A glutamine on a helix near the amino terminus marked the binding site on the target, a bacterial Fido domain-containing protein. The binder was a nanobody, numbered here sequentially rather than by an antibody scheme. All structures and binding effects were computed, not measured.

Target sequence: MNYLYPDQVLYIHDQVVAVSGGSLGLRDRSILESAVFRPQSSFGGLDLYPDLFTKAAVLCHSLILNHPFVDANKRAAYETLRVFLQINGRDISAKDGDKFDMLLAVSEKKMTVDQIAAWLEAHTKPLR

Starting nanobody: EVQLVESGGGLVQAGGSLRLSCVASGITSISDLMAWYRQPPGNERDWVATIFLGIPYYADSVKGRFTVSRDNAKNTLYLQMNSLEPEDTATYYCWDSARDIWGQGTLVTVSS

Co-folded model of the target and the binder:
């Protein structure tokens, strides 16, 4: 299992802003770190999120709801999710409308981690 | 204009090695998130390796055999491919994430 680091997620956010607009700025580094490291959480020596799609869902959910950035949190969360799945051998294949609907639903607290994971499994292809 | 040009492909016997290069022109530096992909004949493009802020990542099928690296002074991304197998036969593409551009590809054929 391959994981991203907080500085990589910050880099992704800054590139998203550069391409599509919005304001730069990190509200709180510890909030970013909490979101980025949450997929690696354990309890009693057991991996709290053992499944790849659940790890990706937790990462996306935490980035959107915790709002570590001043702006572009949803777009940064989606691009971070794409890179995370890529370095773990999966490729997201979703229409722009479907991805926007998912991100909006997450931000409105209408999707659980398990529902996000199911959405991801339905919209990704294996890489070899 | 901005272009990525791959080179170093060719015909090689199984167990052999090749070093691929991806040279960027029309820019001062390649992005901090760069990747290699490959497209086997008649198949979809597969992820091979990523280098992101100096940290390398590899597909399971190439881990331990391939090494991604970069030379910032030459605006070049490398892929060192060792212990090549017939299933490594593909056209290899370089991708720059910041600019979302691909090279035209370099063909690697692994025989026997």
């Amino acid at each position: 299992m391959n994981y991203l680091y907080p500085d990589q997620v910050l880099y992704i956010h800054d590139q998203v802003v550069a391409v599509s607009g919005g304001s730069l700025g990190l509200r709180d580094r510890s909030i970013l770190e909490s979101a980025v490291f949450r997929p690696q959480s354990s309890f009693g020596g057991l991996d709290l999120y053992p499944d790849l799609f659940t790890k990706a869902a937790v990462l996306c959910h935490s980035l959107i709801l915790n709002h570590p950035f001043v702006d572009a949190n949803k777009r940064a969360a989606y691009e971070t999710l794409r890179v995370f799945l890529q370095i773990n051998g999966r490729d997201i294949s979703a229409k722009d409308g479907d991805k926007f609907d998912m991100l909006l639903a997450v931000s409105e607290k209408k999707m659980t981690v398990d529902q996000i994971a199911a959405w991801l499994e339905a919209h990704t292809k294996p890489l070899r | 204009e901005v272009q990525l040009v791959e080179s170093g492909g060719g015909l090689v016997q199984a167990g052999g090695s090749l070093r691929l290069s991806c040279v960027a022109s029309g820019i001062t530096s390649i992005s901090d998130l760069m990747a290699w992909y490959r497209q086997p004949p008649g198949n979809e493009r597969d992820w091979v390796a990523t280098i992101f802020l100096g940290i390398p990542y590899y597909a399971d099928s190439v881990k331990g055999r391939f090494t991604v690296s970069r030379d910032n002074a030459k605006n070049t991304l490398y892929l060192q491919m060792n212990s090549l197998e017939p299933e490594d036969t593909a056209t290899y593409y370089c991708w720059d994430s910041a600019r979302d551009i691909w090279g035209q590809g370099t063909l690697v054929t692994v025989s026997s």

Each variant was made from, and compared with, the best design so far, termed the reference.

## Variant 1: Y57N+A98K

Evaluation of Y57N+A98K suggested much poorer binding, with no reliable pose. In the reference, binder Tyr57 in CDR2 lay against target Asn2 and Ile87 and hydrogen-bonded to Gln8, whereas Ala98 in CDR3 had no lasting contact. Losing the aromatic ring was a plausible cause, but the replacements were not separated.

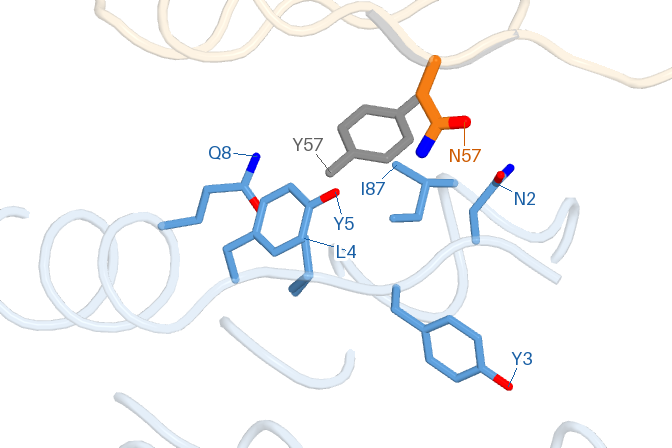
Y57N overlaid on the reference pose near target Asn2, Gln8 and Ile87, with the old side chain gray, the new one orange and target residues blue. Only one of the repeated predictions is pictured each time, with dashes for its possible hydrogen bonds; a bond that most other predictions lack is treated as absent in the text.

## Variant 2: Y57H

Y57H was predicted to bind far more weakly than the reference, and its placement was uncertain. Histidine retained a ring but was shorter and more polar, so it probably could not both cover target Ile87 and reach Gln8.

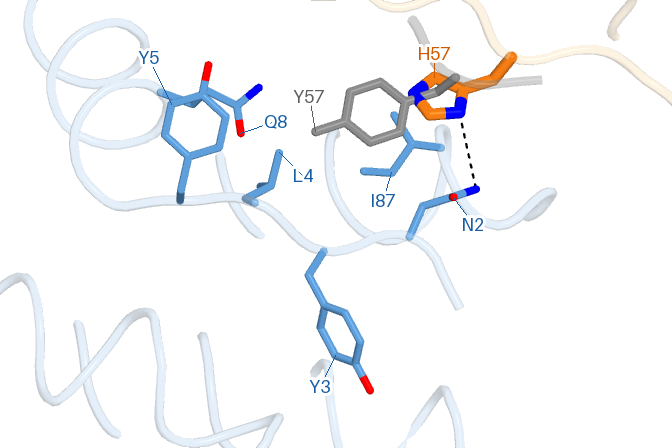
Y57H with target Asn2, Gln8 and Ile87.

## Variant 3: Y57S

The Y57S variant was a much weaker binder in the model and found no dependable pose. Serine kept a hydroxyl but lacked the reach of tyrosine and the surface that had met target Asn2 and Ile87.

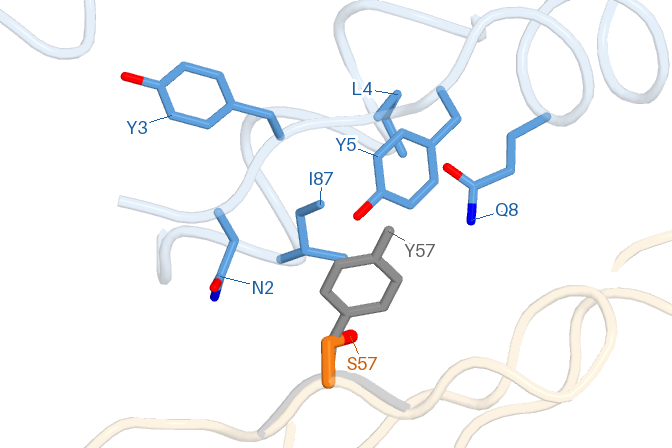
Y57S overlaid on the reference pose near target Asn2, Gln8 and Ile87.

## Variant 4: F52Y+L53P

Calculations on F52Y+L53P suggested far poorer binding and left the pose unresolved. In CDR2, binder Phe52 had nestled among target Leu4, Gln8, Ile12 and Val83, while Leu53 rested on Gln8 and Tyr11. Either a hydroxyl in this largely nonpolar patch or a proline constraining the loop could have been responsible.

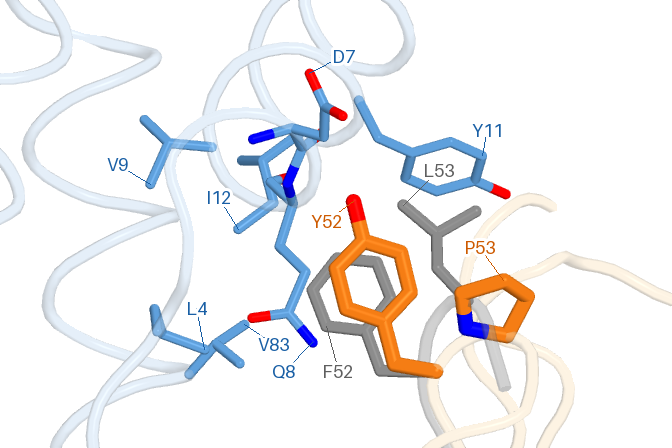
F52Y+L53P overlaid on the reference pose near target Leu4, Gln8, Tyr11, Ile12 and Val83.

## Variant 5: L33D

L33D was computed to bind much more weakly, without a settled orientation. Binder Leu33 in CDR1 had only grazed target Val83, but a carboxylate beside that hydrophobic residue would probably have been costly to strip of water.

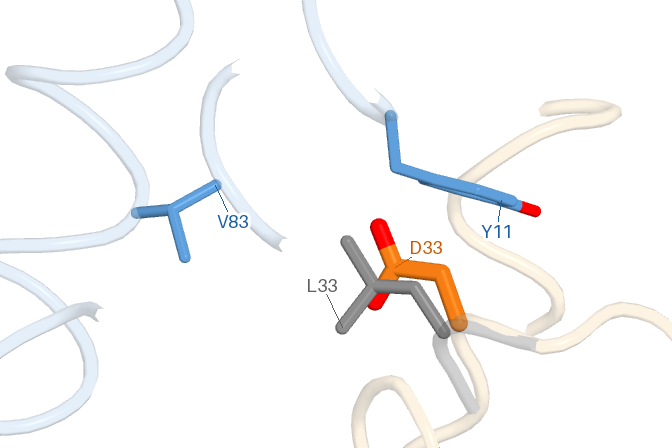
L33D overlaid on the reference pose near target Tyr11 and Val83.

## Variant 6: S31T

The S31T variant was a far weaker predicted binder and could not be placed reliably. Binder Ser31 in CDR1 had made no persistent contact, so the interface did not explain why an added methyl group mattered so much.

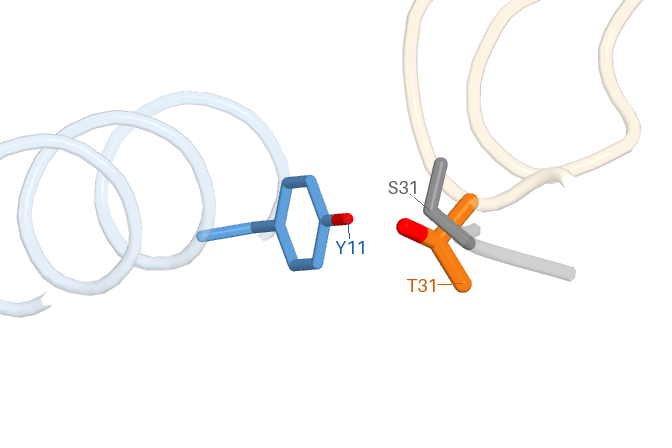
S31T with target Tyr11.

## Variant 7: Y57A+A98I

Modelling of Y57A+A98I suggested much poorer binding and gave no credible pose. Alanine removed the binder ring and hydroxyl that had engaged target Asn2, Gln8 and Ile87. This matched the earlier results at position 57, leaving the effect of Ile98 unknown.

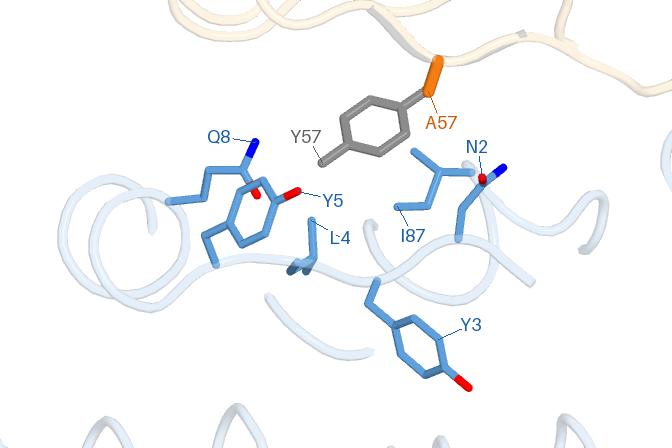
Y57A overlaid on the reference pose near target Asn2, Gln8 and Ile87.

## Variant 8: F52Y

F52Y alone was predicted to bind far more weakly, with its position on the target undetermined. The added hydroxyl was therefore sufficient without the proline of variant 4. The patch formed by target Leu4, Ile12 and Val83 may have offered it neither room nor a polar partner.

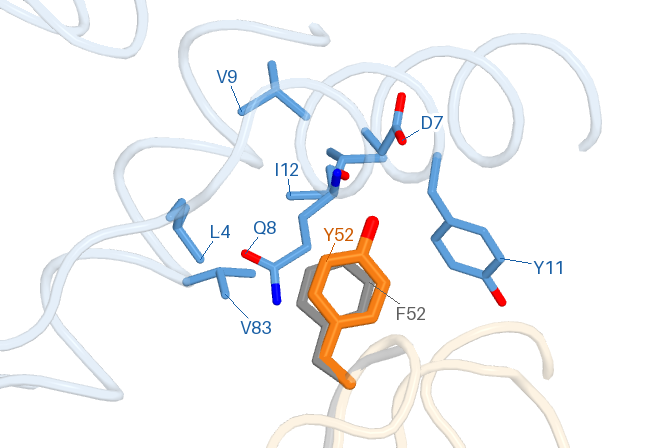
F52Y overlaid on the reference pose near target Leu4, Gln8, Ile12 and Val83.

## Variant 9: S31L+F52Q

The S31L+F52Q variant was a much weaker binder by calculation and lacked a trustworthy pose. Glutamine offered a polar amide where binder Phe52 had covered target Leu4, Ile12 and Val83. However, the noncontacting binder position 31 had also proved sensitive, so either replacement could have contributed.

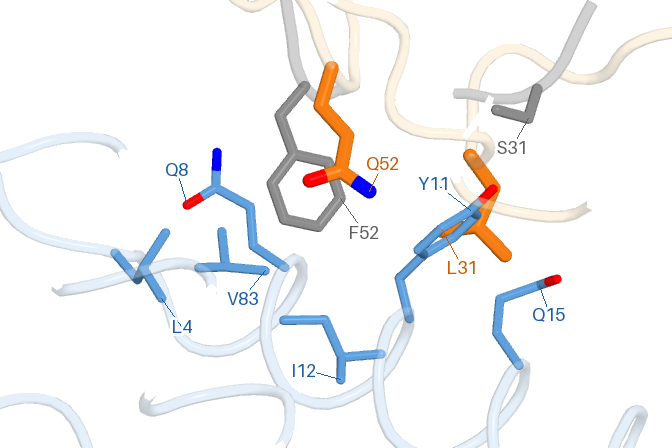
S31L+F52Q overlaid on the reference pose near target Leu4, Gln8, Ile12 and Val83.

## Variant 10: D32V+F52L

Assessment of D32V+F52L suggested far poorer binding, again without a clear pose. Binder Asp32 in CDR1 had only brushed target Tyr11. Leucine kept position 52 nonpolar but may have filled its patch less well than a flat phenyl ring, although Val32 confounded that inference.

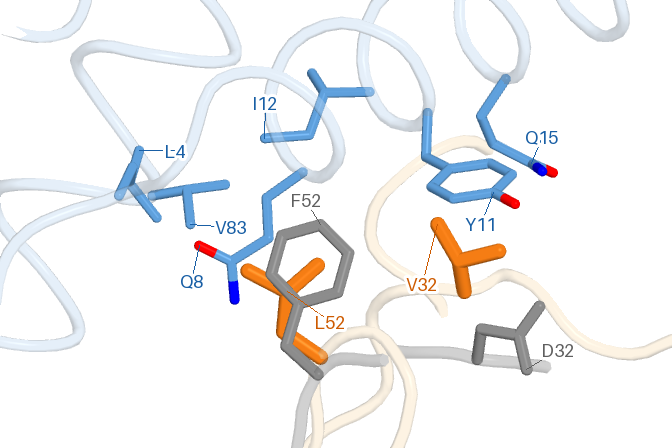
D32V+F52L with target Leu4, Gln8, Tyr11, Ile12 and Val83.

## Variant 11: T50V+I55Q

T50V+I55Q was expected to bind much more weakly, and no firm pose emerged. In CDR2, binder Thr50 had rested on target Ile87, and Ile55 had lightly touched Gln8. Valine preserved the shape of threonine without its hydroxyl, which may have mattered, but its effect was not isolated.

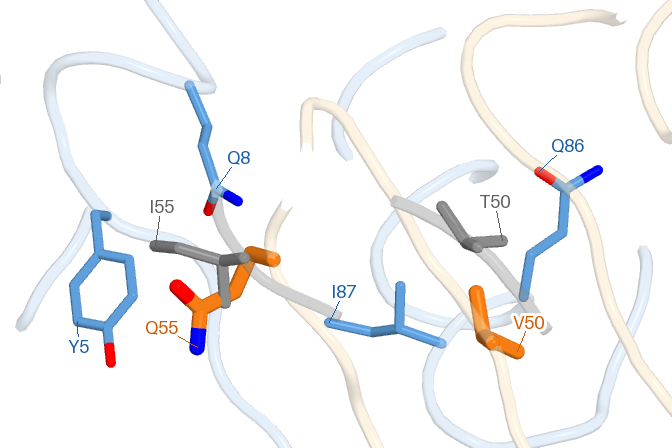
T50V+I55Q with target Tyr5, Gln8, Gln86 and Ile87.

## Variant 12: I30L+D32E

The I30L+D32E variant was a stronger predicted binder and became the reference, carrying both replacements forward. Where binder Asp32 had scarcely met target Tyr11, Glu32 packed against it and formed a hydrogen bond involving the backbone. Position 30 in CDR1 had no stable contact before or after. The longer glutamate was the likelier contributor, though it was not tested alone.

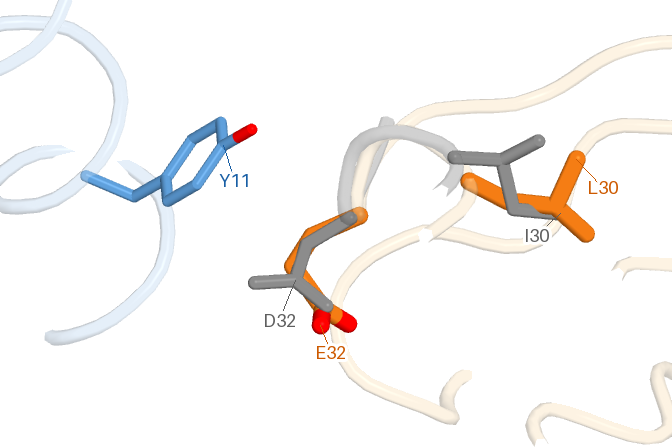
I30L+D32E with target Tyr11.

## Variant 13: I55T

Evaluation of I55T suggested better binding, and the replacement was kept. In the reference, binder Ile55 now leaned on target Tyr5, whereas Thr55 only skimmed Tyr5 and Gln8. Meanwhile, binder Leu53 gained a backbone hydrogen bond to target Tyr5, and framework Asp46 gained a salt bridge to target Arg128. The smaller side chain may have let the nanobody settle more favorably.

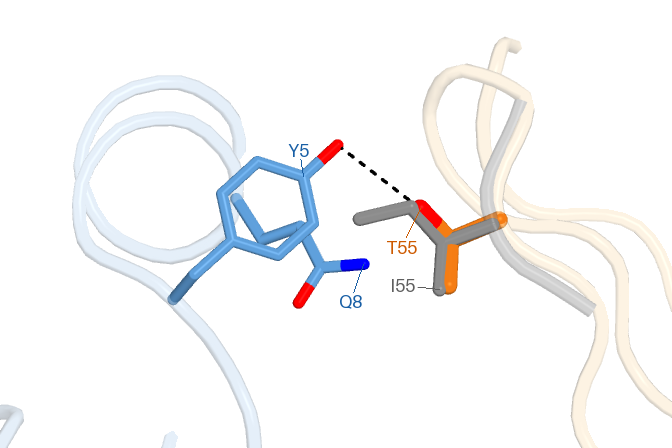
I55T with target Tyr5 and Gln8.

## Variant 14: T50D

T50D was computed to bind far more weakly than the reference. Binder Asp50 lost the contact with target Ile87, and the pose shifted. The hydrogen bonds from binder Glu32 to target Tyr11 and from binder Tyr37 to target Gln86 disappeared, as did the Asp46 salt bridge. A charge probably suited Ile87 poorly; together with variant 11, this hinted at a need for a neutral side chain that both packed and hydrogen-bonded.

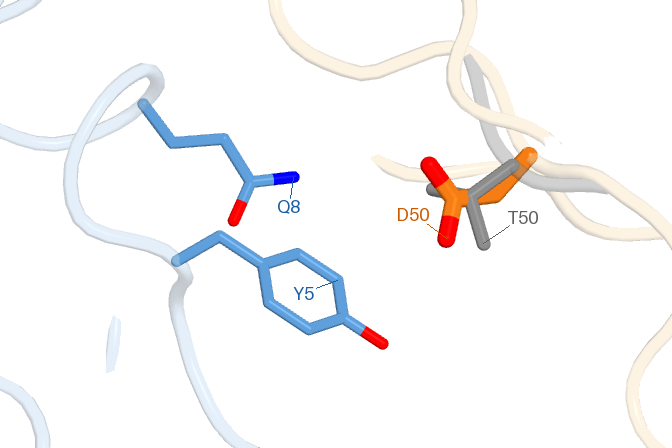
T50D near target Tyr5 and Gln8, with the reference binder overlaid on the new pose.

## Variant 15: A98M+R99K

The A98M+R99K variant was a stronger binder in the model and became the reference. Binder Ala98 had made only glancing contact with target Tyr11 and Gln15, whereas Met98 lay across Ile12, Gln15 and Val16. Hydrogen bonds also appeared from binder Tyr37 to target Asp91 and from binder Ser97 to target Arg82. Neither residue at position 99 held a contact, so the flexible, nonpolar methionine was the probable, though unisolated, source of the gain.

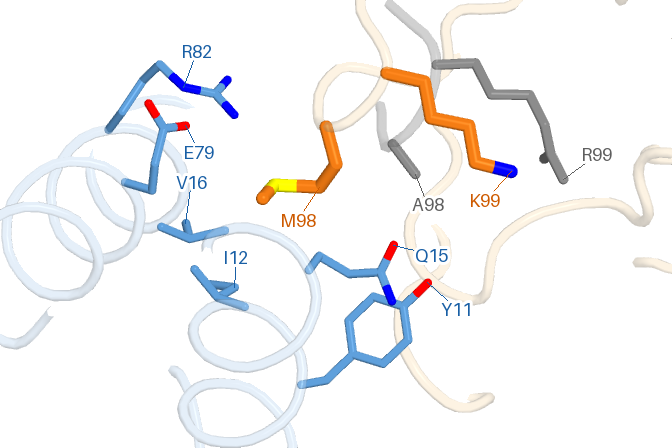
A98M+R99K with target Tyr11, Ile12, Gln15, Val16 and Arg82.

## Variant 16: S97V

Modelling of S97V suggested essentially unchanged binding, and the reference was retained. In CDR3, binder Val97 gave up the serine hydrogen bond to target Arg82 and only brushed Arg82, Val83 and Gln86. Binder Thr50 also lost a hydrogen bond to target Gln86, and Met98 lost contact with target Val16. The contacts did not explain why these losses cost so little.

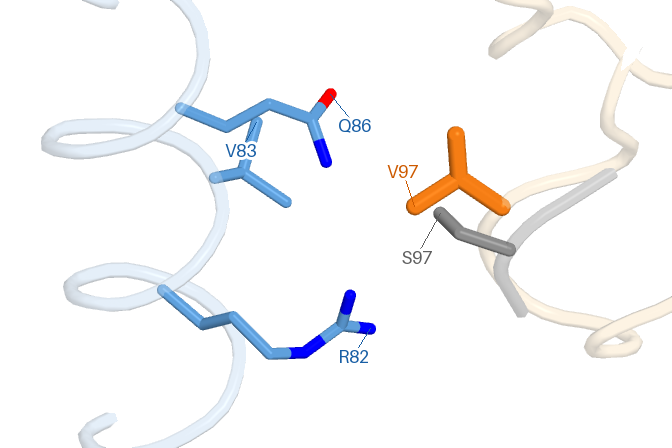
S97V with target Arg82, Val83 and Gln86.

## Final design and site preferences

The best design was variant 15, which carried I30L+D32E+I55T+A98M+R99K. It had a confidently modelled interface and was predicted to bind far better than the starting nanobody.

Final nanobody: EVQLVESGGGLVQAGGSLRLSCVASGITSLSELMAWYRQPPGNERDWVATIFLGTPYYADSVKGRFTVSRDNAKNTLYLQMNSLEPEDTATYYCWDSMKDIWGQGTLVTVSS

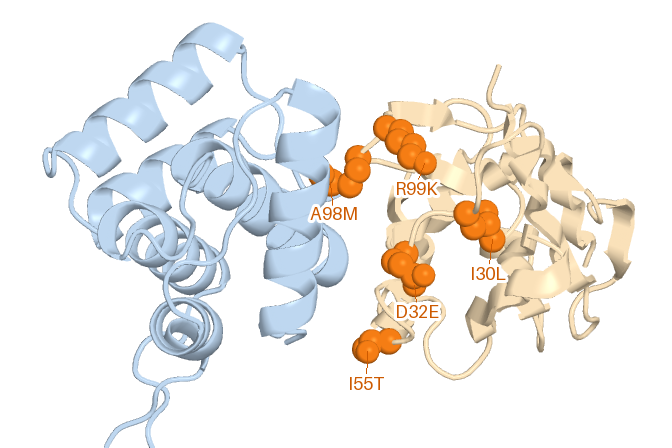
The final complex, with the target pale blue, the binder pale orange and side chains differing from the start shown as orange spheres.

The predictions favored an aromatic core in CDR2: Phe52 against target Leu4, Gln8, Tyr11, Ile12 and Val83, and Tyr57 covering target Asn2 and Ile87 while hydrogen-bonding to Gln8 and the Tyr3 backbone. Around it, they favored nonpolar Leu33 on target Val83, neutral Thr50 at target Gln86 and Ile87, and a small threonine at position 55. Longer side chains, Glu32 at target Tyr11 and Met98 at target Ile12 and Val16, accompanied gains, each within a pair of replacements. Framework Tyr37, Asp46 and Trp47 completed the interface at target Gln86, Ile87, Gly89, Asp91 and Arg128, while position 97 tolerated serine or valine.

The predictions argued against smaller residues at binder position 57, a hydroxyl on Phe52, aspartate at position 33 or 50 and, for reasons the contacts did not reveal, replacing Ser31.